Target, an MmcQ/YjbR family DNA-binding protein from Bacteroidota: MNIEQLRDICLSFPGVTEDVKWKDNLCFLVANKIFLMVGLDVSPTPGSFKVPQVDFNEVASMDGLQQAPYLARGQWIRTDNVENLSEEEWIHYAKQSYELIRSKLTKKLQRELEEMQ

Starting design, a 66-residue minibinder: QRFLRELDRDEQREMNEMIRFARRLMGGKGSVSPEELIRMVRDFFDLFDLSDEWLNAVIRELRRLQ

Here is the predicted structure of the unmutated complex.
């Protein structure tokens, strides 16, 4: 699993944009909120994403996963290497993180995103 | 208010890490104004959908340290 494959997954969701923030972080956003981020300045490539609050402690305890520094209060998970997760796991976590952000948007925006499909 | 004195050890660690990170957002470019630092922290919290309650606690601590 590499940055290009993650990029393809994230950009497949409706309304997603990408941007490089803080010099070296590739961020994937919906409605100007980040749902997945990868570091460009470190090898191996680290990645971060949100999980549901009820799952946070369990996911943070899984092999190769941890609380994201500075972001634990937002239920962000970090892996130090995107290769620690399979393609199927990345599809699951990227979609889940995207849906967590999307579900908090106004119903108008949610409907606009549905119409992009 | 004595908000910071009521934090447990883990919350105090999280606050200290956030303050160090906020100062690192200055990017080693030298000093930025306190107002600019606070703006960068607000933008960071908004992008990551972090809670306003925690944001306000961090801003309060940044102002105290000025």
């Amino acid at each position: 699993m590499n940055i290009e494959q993650l990029r393809d997954i994230c950009l497949s969701f409706p309304g997603v944009t990408e941007d490089v923030k803080w010099k070296d972080n590739l961020c994937f956003l919906v409605a100007n909120k980040i749902f997945l981020m990868v570091g460009l300045d470190v090898s191996p490539t680290p990645g971060s994403f949100k999980v549901p609050q009820v799952d946070f402690n369990e996911v943070a305890s899984m092999d190769g996963l941890q609380q994201a520094p500075y972001l634990a209060r937002g239920q962000w998970i970090r892996t130090d290497n995107v290769e620690n997760l399979s393609e199927e796991e990345w599809i699951h976590y990227a979609k889940q993180s995207y849906e967590l952000i999307r579900s908090k948007l106004t119903k108008k925006l949610q409907r606009e995103l549905e119409e992009m499909q | 208010q004595r908000f910071l004195r009521e934090l447990d050890r883990d919350e105090q660690r999280e606050m200290n890490e956030m303050i160090r990170f906020a100062r690192r957002l200055m990017g080693g470019k030298g000093s930025v104004s306190p107002e600019e630092l606070i703006r960068m922290v607000r933008d960071f919290f908004d992008l990551f959908d972090l809670s306003d309650e925690w944001l306000n606690a961090v801003i309060r601590e940044l102002r105290r340290l000025q």

The site on the target combined strand residues (Lys21, Leu29, Lys33, Ile34, Met37, Lys50, Trp76), loop residues (Trp22, Asn32, Tyr70, Leu71, Arg73, Gly74) and the helical Ile101 and Lys104. It offered aromatic and aliphatic surface bordered by positive charge. The binder's first helix ran past target Arg73, Tyr70 and Trp22, while the end of its second helix and the following loop met the strands.

All structures and outcomes here came from computational prediction and scoring of the interface, not from measurement. Each round edited the incumbent, the best binder design up to that point.

## Round 1: position 21

Phe21→His, in the binder's first helix, gave a better predicted binder and became the incumbent. Histidine lay against target Tyr70 as phenylalanine had, but with a smaller, more polar ring.

Most of the change was elsewhere. Binder Leu25 gained a backbone hydrogen bond to target Trp22, and binder Asp49 gained a salt bridge to target Lys33 and a backbone hydrogen bond to target Lys50. Binder Met18 and Phe44 lost touch with target Tyr70 and Trp22, respectively. The smaller ring may have let the binder settle into better polar pairings.

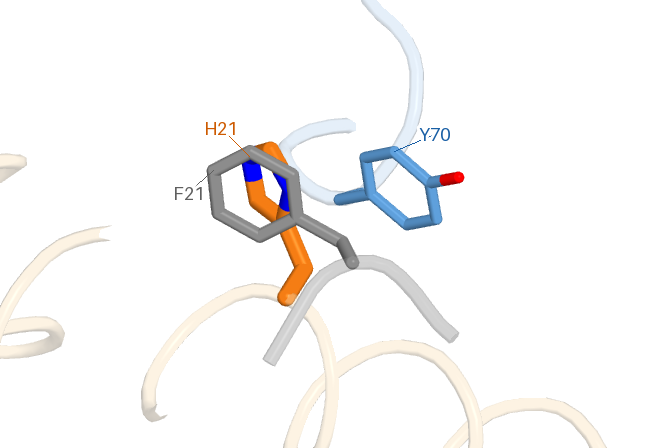
Phe21→His beside target Tyr70, with the old side chain in gray, the new one in orange and the target in blue. Here and below, any dashes link polar atoms that lie close in one sampled model; the text counts only contacts that most of the models share.

## Round 2: positions 25, 46 and 47

With Leu25→Ile/Asp46→Glu/Leu47→Phe, predicted affinity was far lower. Ile25, in the first helix, still touched target Trp22 but lost the backbone hydrogen bond. In the second helix, Glu46 lost the salt bridge to target Lys33. Phe47 kept leucine's contacts with target Lys21, Trp22 and Ile34 and also reached Asn32.

Binder Asp49 lost its links to target Lys33 and its hydrogen bond to Lys50. New contacts with target Tyr70 and Trp22 apparently did not compensate, though no single edit could be blamed.

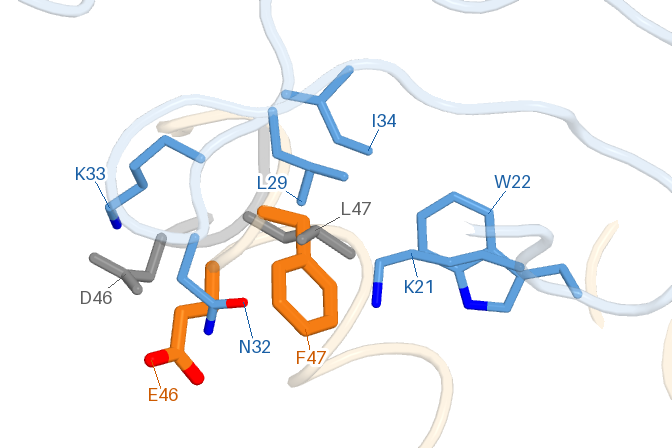
Leu47→Phe and Asp46→Glu among target Lys21, Trp22, Leu29, Asn32, Lys33 and Ile34.

## Round 3: positions 11, 48 and 50

Glu11→Trp/Phe48→Tyr/Leu50→Phe was predicted to destabilize the complex greatly. Trp11, in the first helix, only grazed target Arg73, as glutamate had. Phe50, in the loop, added target Gly74 to its Leu71 contact. Tyr48, at the end of the second helix, retained target Trp22, Ile34, Met37, Leu71 and Trp76.

These contacts did not explain the drop. One possibility was that the tyrosine hydroxyl was costly to bury among such nonpolar neighbors.

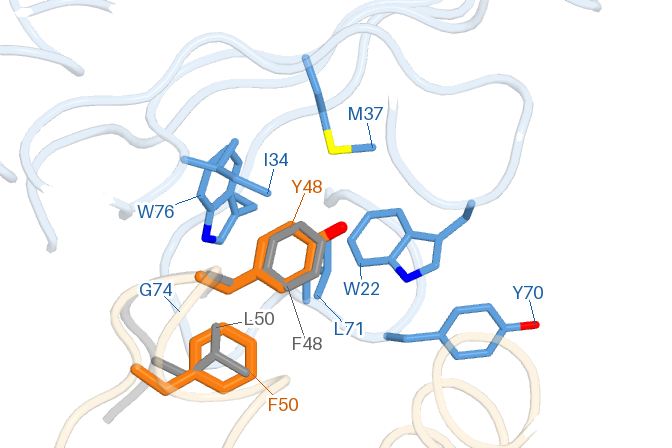
Phe48→Tyr and Leu50→Phe with target Trp22, Ile34, Met37, Tyr70, Leu71, Gly74 and Trp76.

## Round 4: position 14

Glu14→Asp was expected to reduce affinity. The shorter acid in the first helix still rested against target Arg73 and formed the salt bridge. However, the binder's Leu25–target Trp22 hydrogen bond and Asp49–target Lys50 contacts disappeared, while binder Met18 and Phe44 regained their starting contacts. Reaching the arginine with a shorter side chain may have undone the seating gained in round 1.

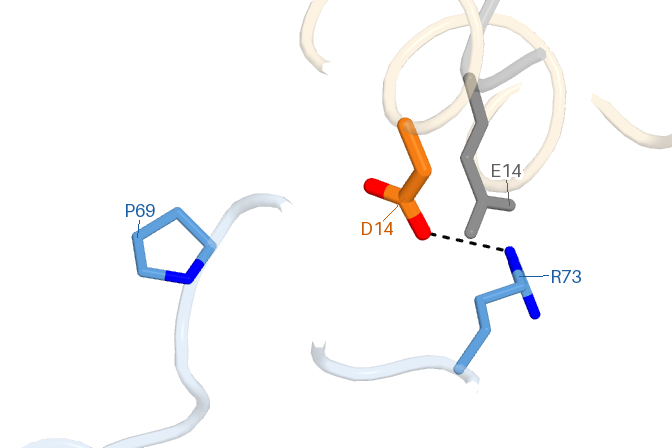
Glu14→Asp near target Pro69 and Arg73.

## Round 5: position 46

Asp46→Asn left predicted affinity about the same, and the incumbent stayed. The backbone hydrogen bond to target Lys33 survived, and the neutral amide replaced the salt bridge with a hydrogen bond. In this design, the charge seemed dispensable.

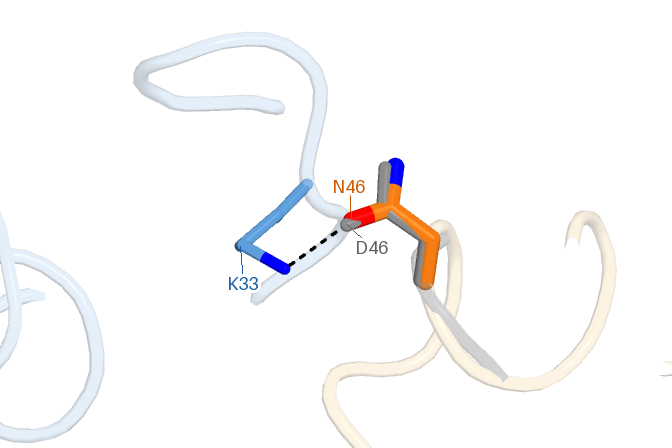
Asp46→Asn next to target Lys33.

## Round 6: positions 11, 14 and 17

Glu11→Asp/Glu14→Phe/Glu17→Ser, all in the first helix, proved inferior by the score. Phe14 leaned on target Arg73 but could not form a salt bridge, and Asp11 formed one instead. Ser17 made closer contact with target Tyr70 than glutamate had. Moving the charge pair a turn along the helix may have been a poor trade, but the edits were not separated.

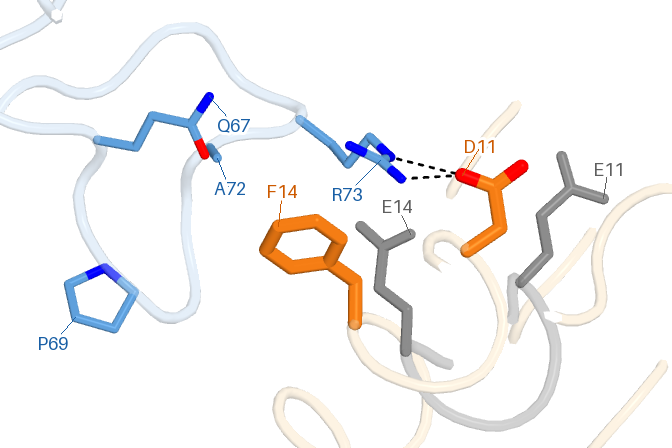
Glu14→Phe and Glu11→Asp near target Gln67, Pro69, Ala72 and Arg73.

## Round 7: position 25

Leu25→Ile alone made a poorer predicted binder. As in round 2, isoleucine touched target Trp22 without the backbone hydrogen bond, and binder Asp49 lost its hydrogen bond to target Lys50. Isoleucine branches next to the backbone, which may have disturbed the local helix geometry. This edit could have accounted for part of round 2's loss.

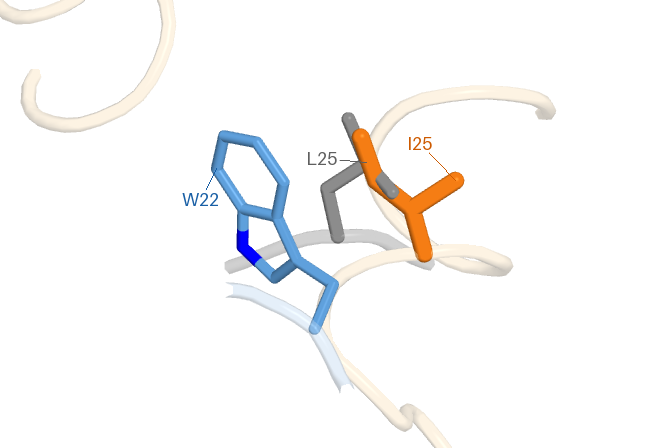
Leu25→Ile against target Trp22.

## Round 8: position 50

Leu50→Phe made little difference to the score and was not kept. The ring extended this loop residue's contact from target Leu71 to Arg73 and Gly74, and binder Met18 picked up target Tyr70 and Arg73. The extra contact brought no predicted benefit. The tolerance also suggested that round 3's loss came from Trp11, Tyr48 or the combination.

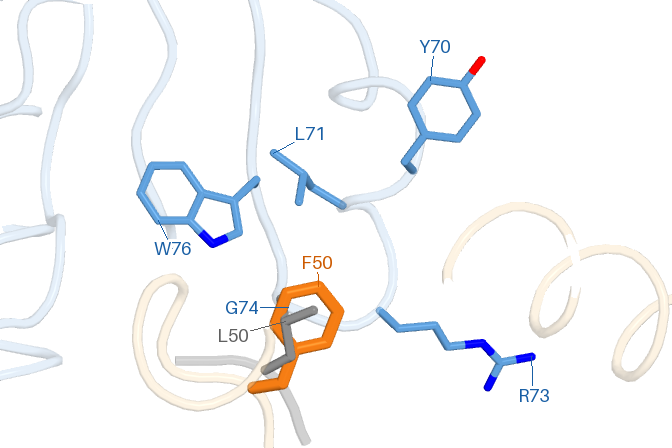
Leu50→Phe with target Tyr70, Leu71, Arg73, Gly74 and Trp76.

## Round 9: position 46

Predicted affinity was essentially unchanged by Asp46→Glu, so the incumbent stood. The longer acid lost the salt bridge to target Lys33 but kept the backbone hydrogen bond. As in round 5, that salt bridge appeared to contribute little, making Glu46 an unlikely sole cause of round 2's drop.

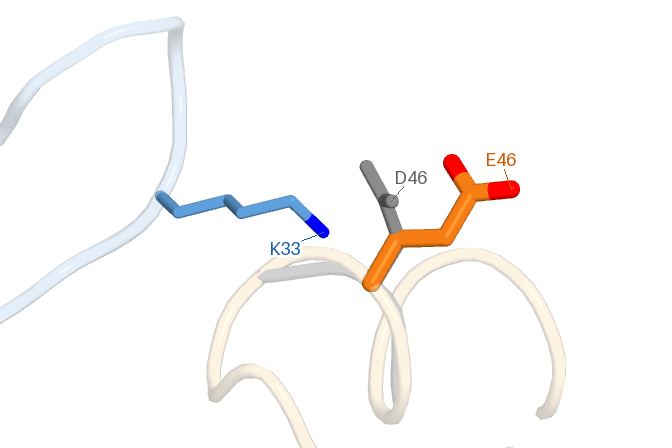
Asp46→Glu beside target Lys33.

## Round 10: positions 44, 47 and 48

Phe44→Arg/Leu47→Pro/Phe48→Leu was far inferior by the score, and the variant could not be placed reliably on the target. In the incumbent, Phe44 touched target Leu71, Leu47 made a backbone-to-backbone hydrogen bond with target Ile34, and Phe48 occupied the nonpolar patch.

Proline lacks a backbone NH and distorts helices, arginine brings positive charge to an already basic site, and leucine covers less than phenylalanine. Any of these could have contributed.

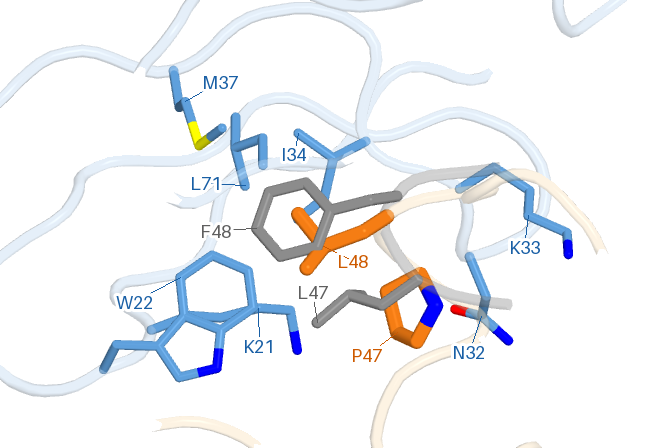
Phe48→Leu and Leu47→Pro with target Lys21, Trp22, Asn32, Lys33, Ile34, Met37 and Leu71.

## Round 11: positions 18, 44 and 61

Met18→Ile/Phe44→Tyr/Glu61→Met was expected to enhance affinity and became the incumbent, with His21 retained. Ile18, in the first helix, only brushed target Tyr70, like methionine before it. Tyr44, in the second, kept the contact with target Leu71. Position 61, in the third, had no consistent target contact before or after. The contacts offered no explanation, and the gain could be credited only to the set.

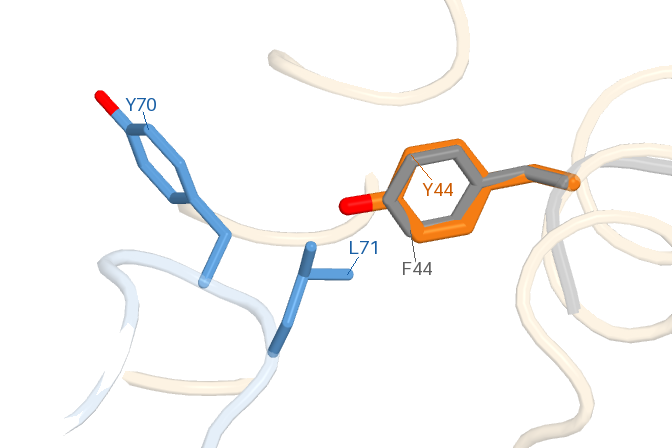
Phe44→Tyr near target Tyr70 and Leu71.

## Round 12: positions 11, 47 and 48

Glu11→Asp/Leu47→Ile/Phe48→Gln yielded a much poorer predicted binder, with no dependable binding arrangement. Glu11 had been peripheral, just reaching target Arg73, so the other edits were likelier causes. Glutamine put a polar amide where a ring had met target Trp22, Ile34 and Trp76, and isoleucine added branching beside the backbone that bonded to target Ile34.

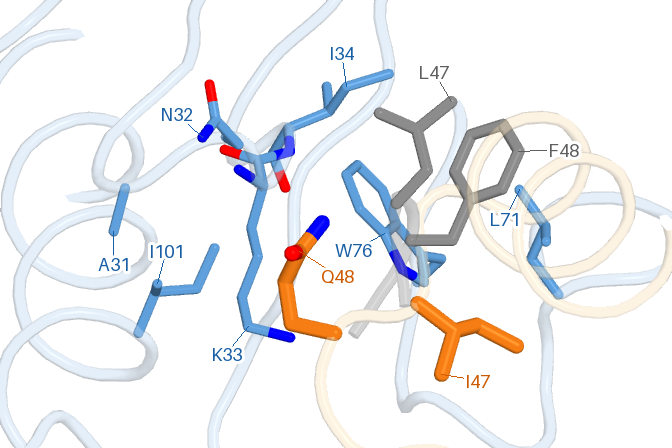
Phe48→Gln and Leu47→Ile, laid onto the incumbent's pose, with target Ala31, Asn32, Lys33, Ile34, Leu71, Trp76 and Ile101.

## Round 13: position 46

Asp46→Asn, now made on the round 11 design, lowered predicted affinity sharply. Asparagine gave up the salt bridge to target Lys33, kept the backbone hydrogen bond, lay against Lys33 and Ile34, and bonded to the target backbone at Asn32 and Ile34.

Losing the salt bridge had been harmless in rounds 5 and 9, so that alone was an inadequate explanation. The amide's different placement may have mattered. An edit that was neutral in one design was not safe in a close relative.

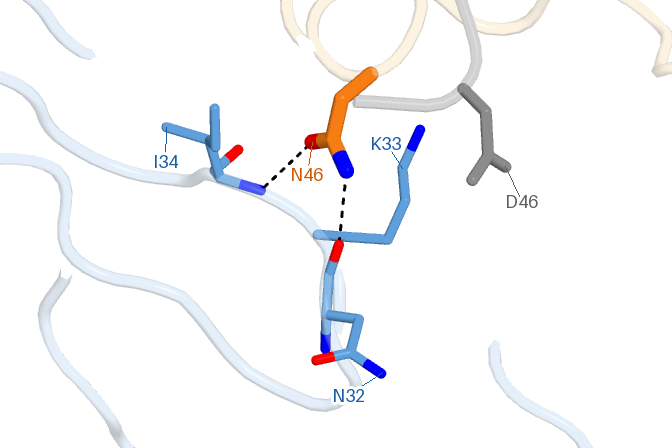
Asp46→Asn with target Asn32, Lys33 and Ile34.

## Round 14: position 17

Glu17→Gly scored about level with the incumbent and was not adopted. Removing this first-helix side chain left only a faint contact with target Tyr70, which suggested that the glutamate's contact was worth little.

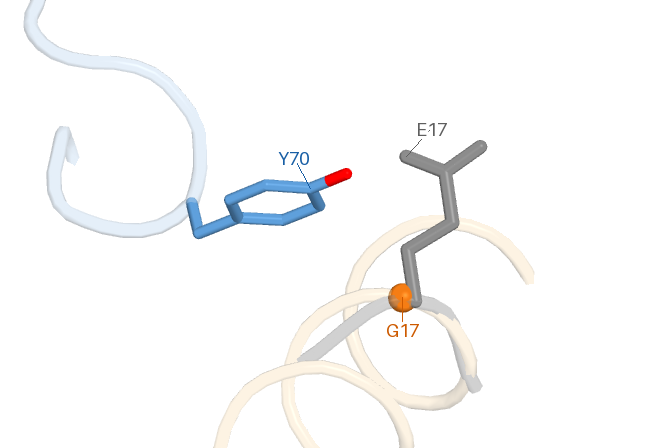
Glu17→Gly near target Tyr70.

## Round 15: positions 25, 46 and 47

Leu25→Tyr/Asp46→Leu/Leu47→Gln was predicted to destabilize the complex. Tyr25 touched target Trp22 and Lys23 but lost the backbone hydrogen bond, and Leu46 kept only its backbone bond to target Lys33. Gln47 held on to target Ile34 but traded nonpolar contact with Lys21 and Trp22 for hydrogen bonds to Lys21 and Asn32.

The binder also shifted. Its Glu14 left target Arg73 for Pro69 and the Tyr70 backbone, its Glu17 left Tyr70, and its Glu6 made a backbone hydrogen bond with Arg73. The new polar contacts apparently did not repay what was lost.

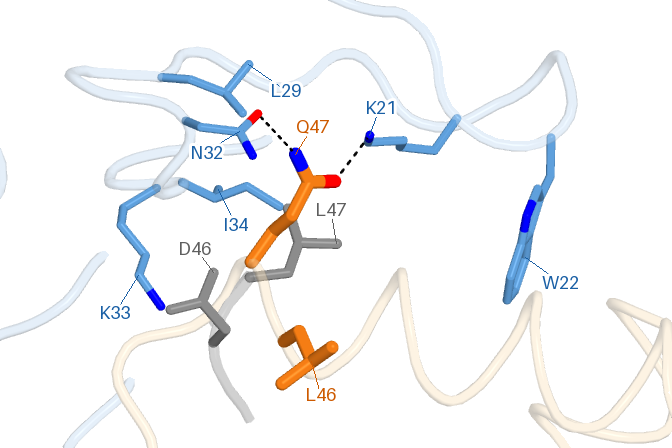
Leu47→Gln and Asp46→Leu among target Lys21, Trp22, Leu29, Asn32, Lys33 and Ile34.

## Round 16: position 31

Ser31→Ala had no appreciable effect on predicted affinity and was not carried forward. Neither side chain at this loop position engaged the target consistently, which fit the outcome.

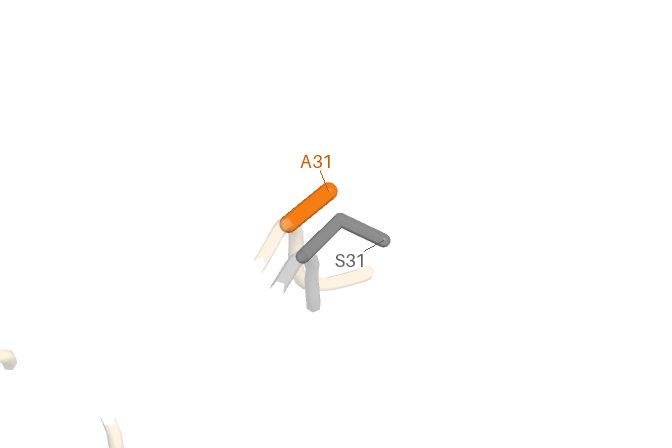
Ser31→Ala, with no target residue close enough to be drawn.

## Round 17: position 25

Predicted affinity was lower with Leu25→Phe. The ring met target Lys21, Asn25 and Met37 instead of Trp22, and the backbone hydrogen bond vanished. Binder Leu47 and Phe48 also lost touch with that tryptophan, so the larger residue seemed to disrupt the cluster around it. Isoleucine, tyrosine and phenylalanine had each lost the hydrogen bond, suggesting that leucine's shape mattered more than hydrophobicity alone.

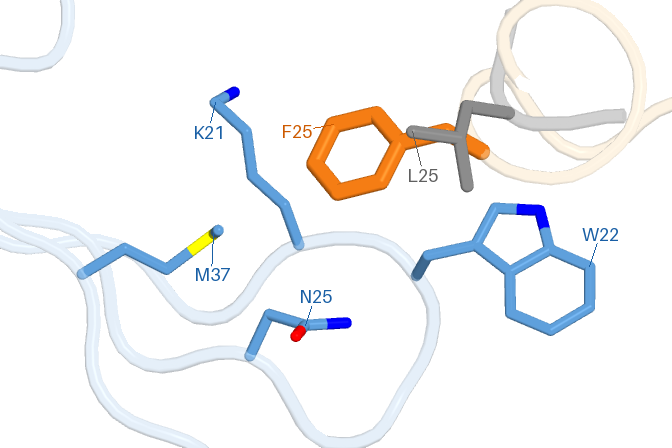
Leu25→Phe with target Lys21, Trp22, Asn25 and Met37.

## Round 18: position 48

Phe48→Met was expected to reduce affinity greatly. Methionine kept target Met37 and Trp76, including the backbone hydrogen bond to the latter, but lost Trp22, Ile34 and Leu71. Binder Tyr44 gained contact with target Trp22, while Leu25 lost its hydrogen bond there and Asp49 no longer lay against target Lys50. A slender, flexible chain apparently could not span the patch as the flat ring had.

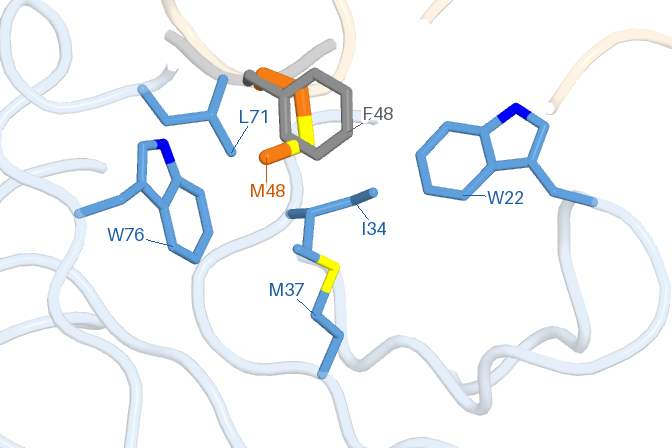
Phe48→Met with target Trp22, Ile34, Met37, Leu71 and Trp76.

## The final design

The best design came from round 11 and carried Met18→Ile/Phe21→His/Phe44→Tyr/Glu61→Met. It was a better predicted binder than the start, with a confidently modelled interface.

Final sequence: QRFLRELDRDEQREMNEIIRHARRLMGGKGSVSPEELIRMVRDYFDLFDLSDEWLNAVIRMLRRLQ

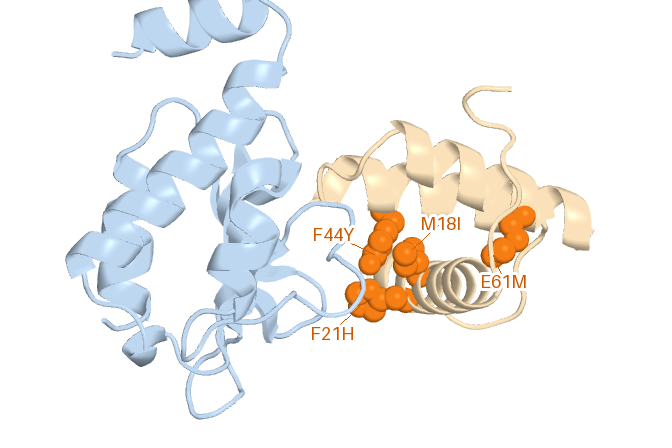
The final complex, with the target in pale blue, the binder in pale orange and the side chains that differ from the start as orange spheres.

## What the target wants

The predictions favored a nonpolar core of binder Phe48, Leu47 and Leu25 around target Trp22. Position 48 was best served by a plain aromatic ring spanning Trp22, Ile34, Met37, Leu71 and Trp76, and every variant that replaced it fared far worse. Leucine was preferred at 25, with its backbone bond to Trp22. Leucine at 47 bonded to the Ile34 backbone, though its replacements were tested only in combination.

Around that core, the models favored acids facing the target's basic residues: Glu14 for Arg73, and Asp46 as the safest choice beside Lys33. Binder Asp49 paired with target Lys33, Lys50 and Lys104, and binder Trp54 lay against Arg73, but neither was varied. Histidine was preferred to phenylalanine at 21, beside target Tyr70, and Tyr44 was favored only together with Ile18 and Met61. Positions 17, 31 and 50 tolerated the single edits tried, without gain.

The predictions argued against polar or slimmer side chains at 48, β-branched or aromatic ones at 25, a shorter acid at 14, and assuming that a neutral edit at 46 would transfer between designs.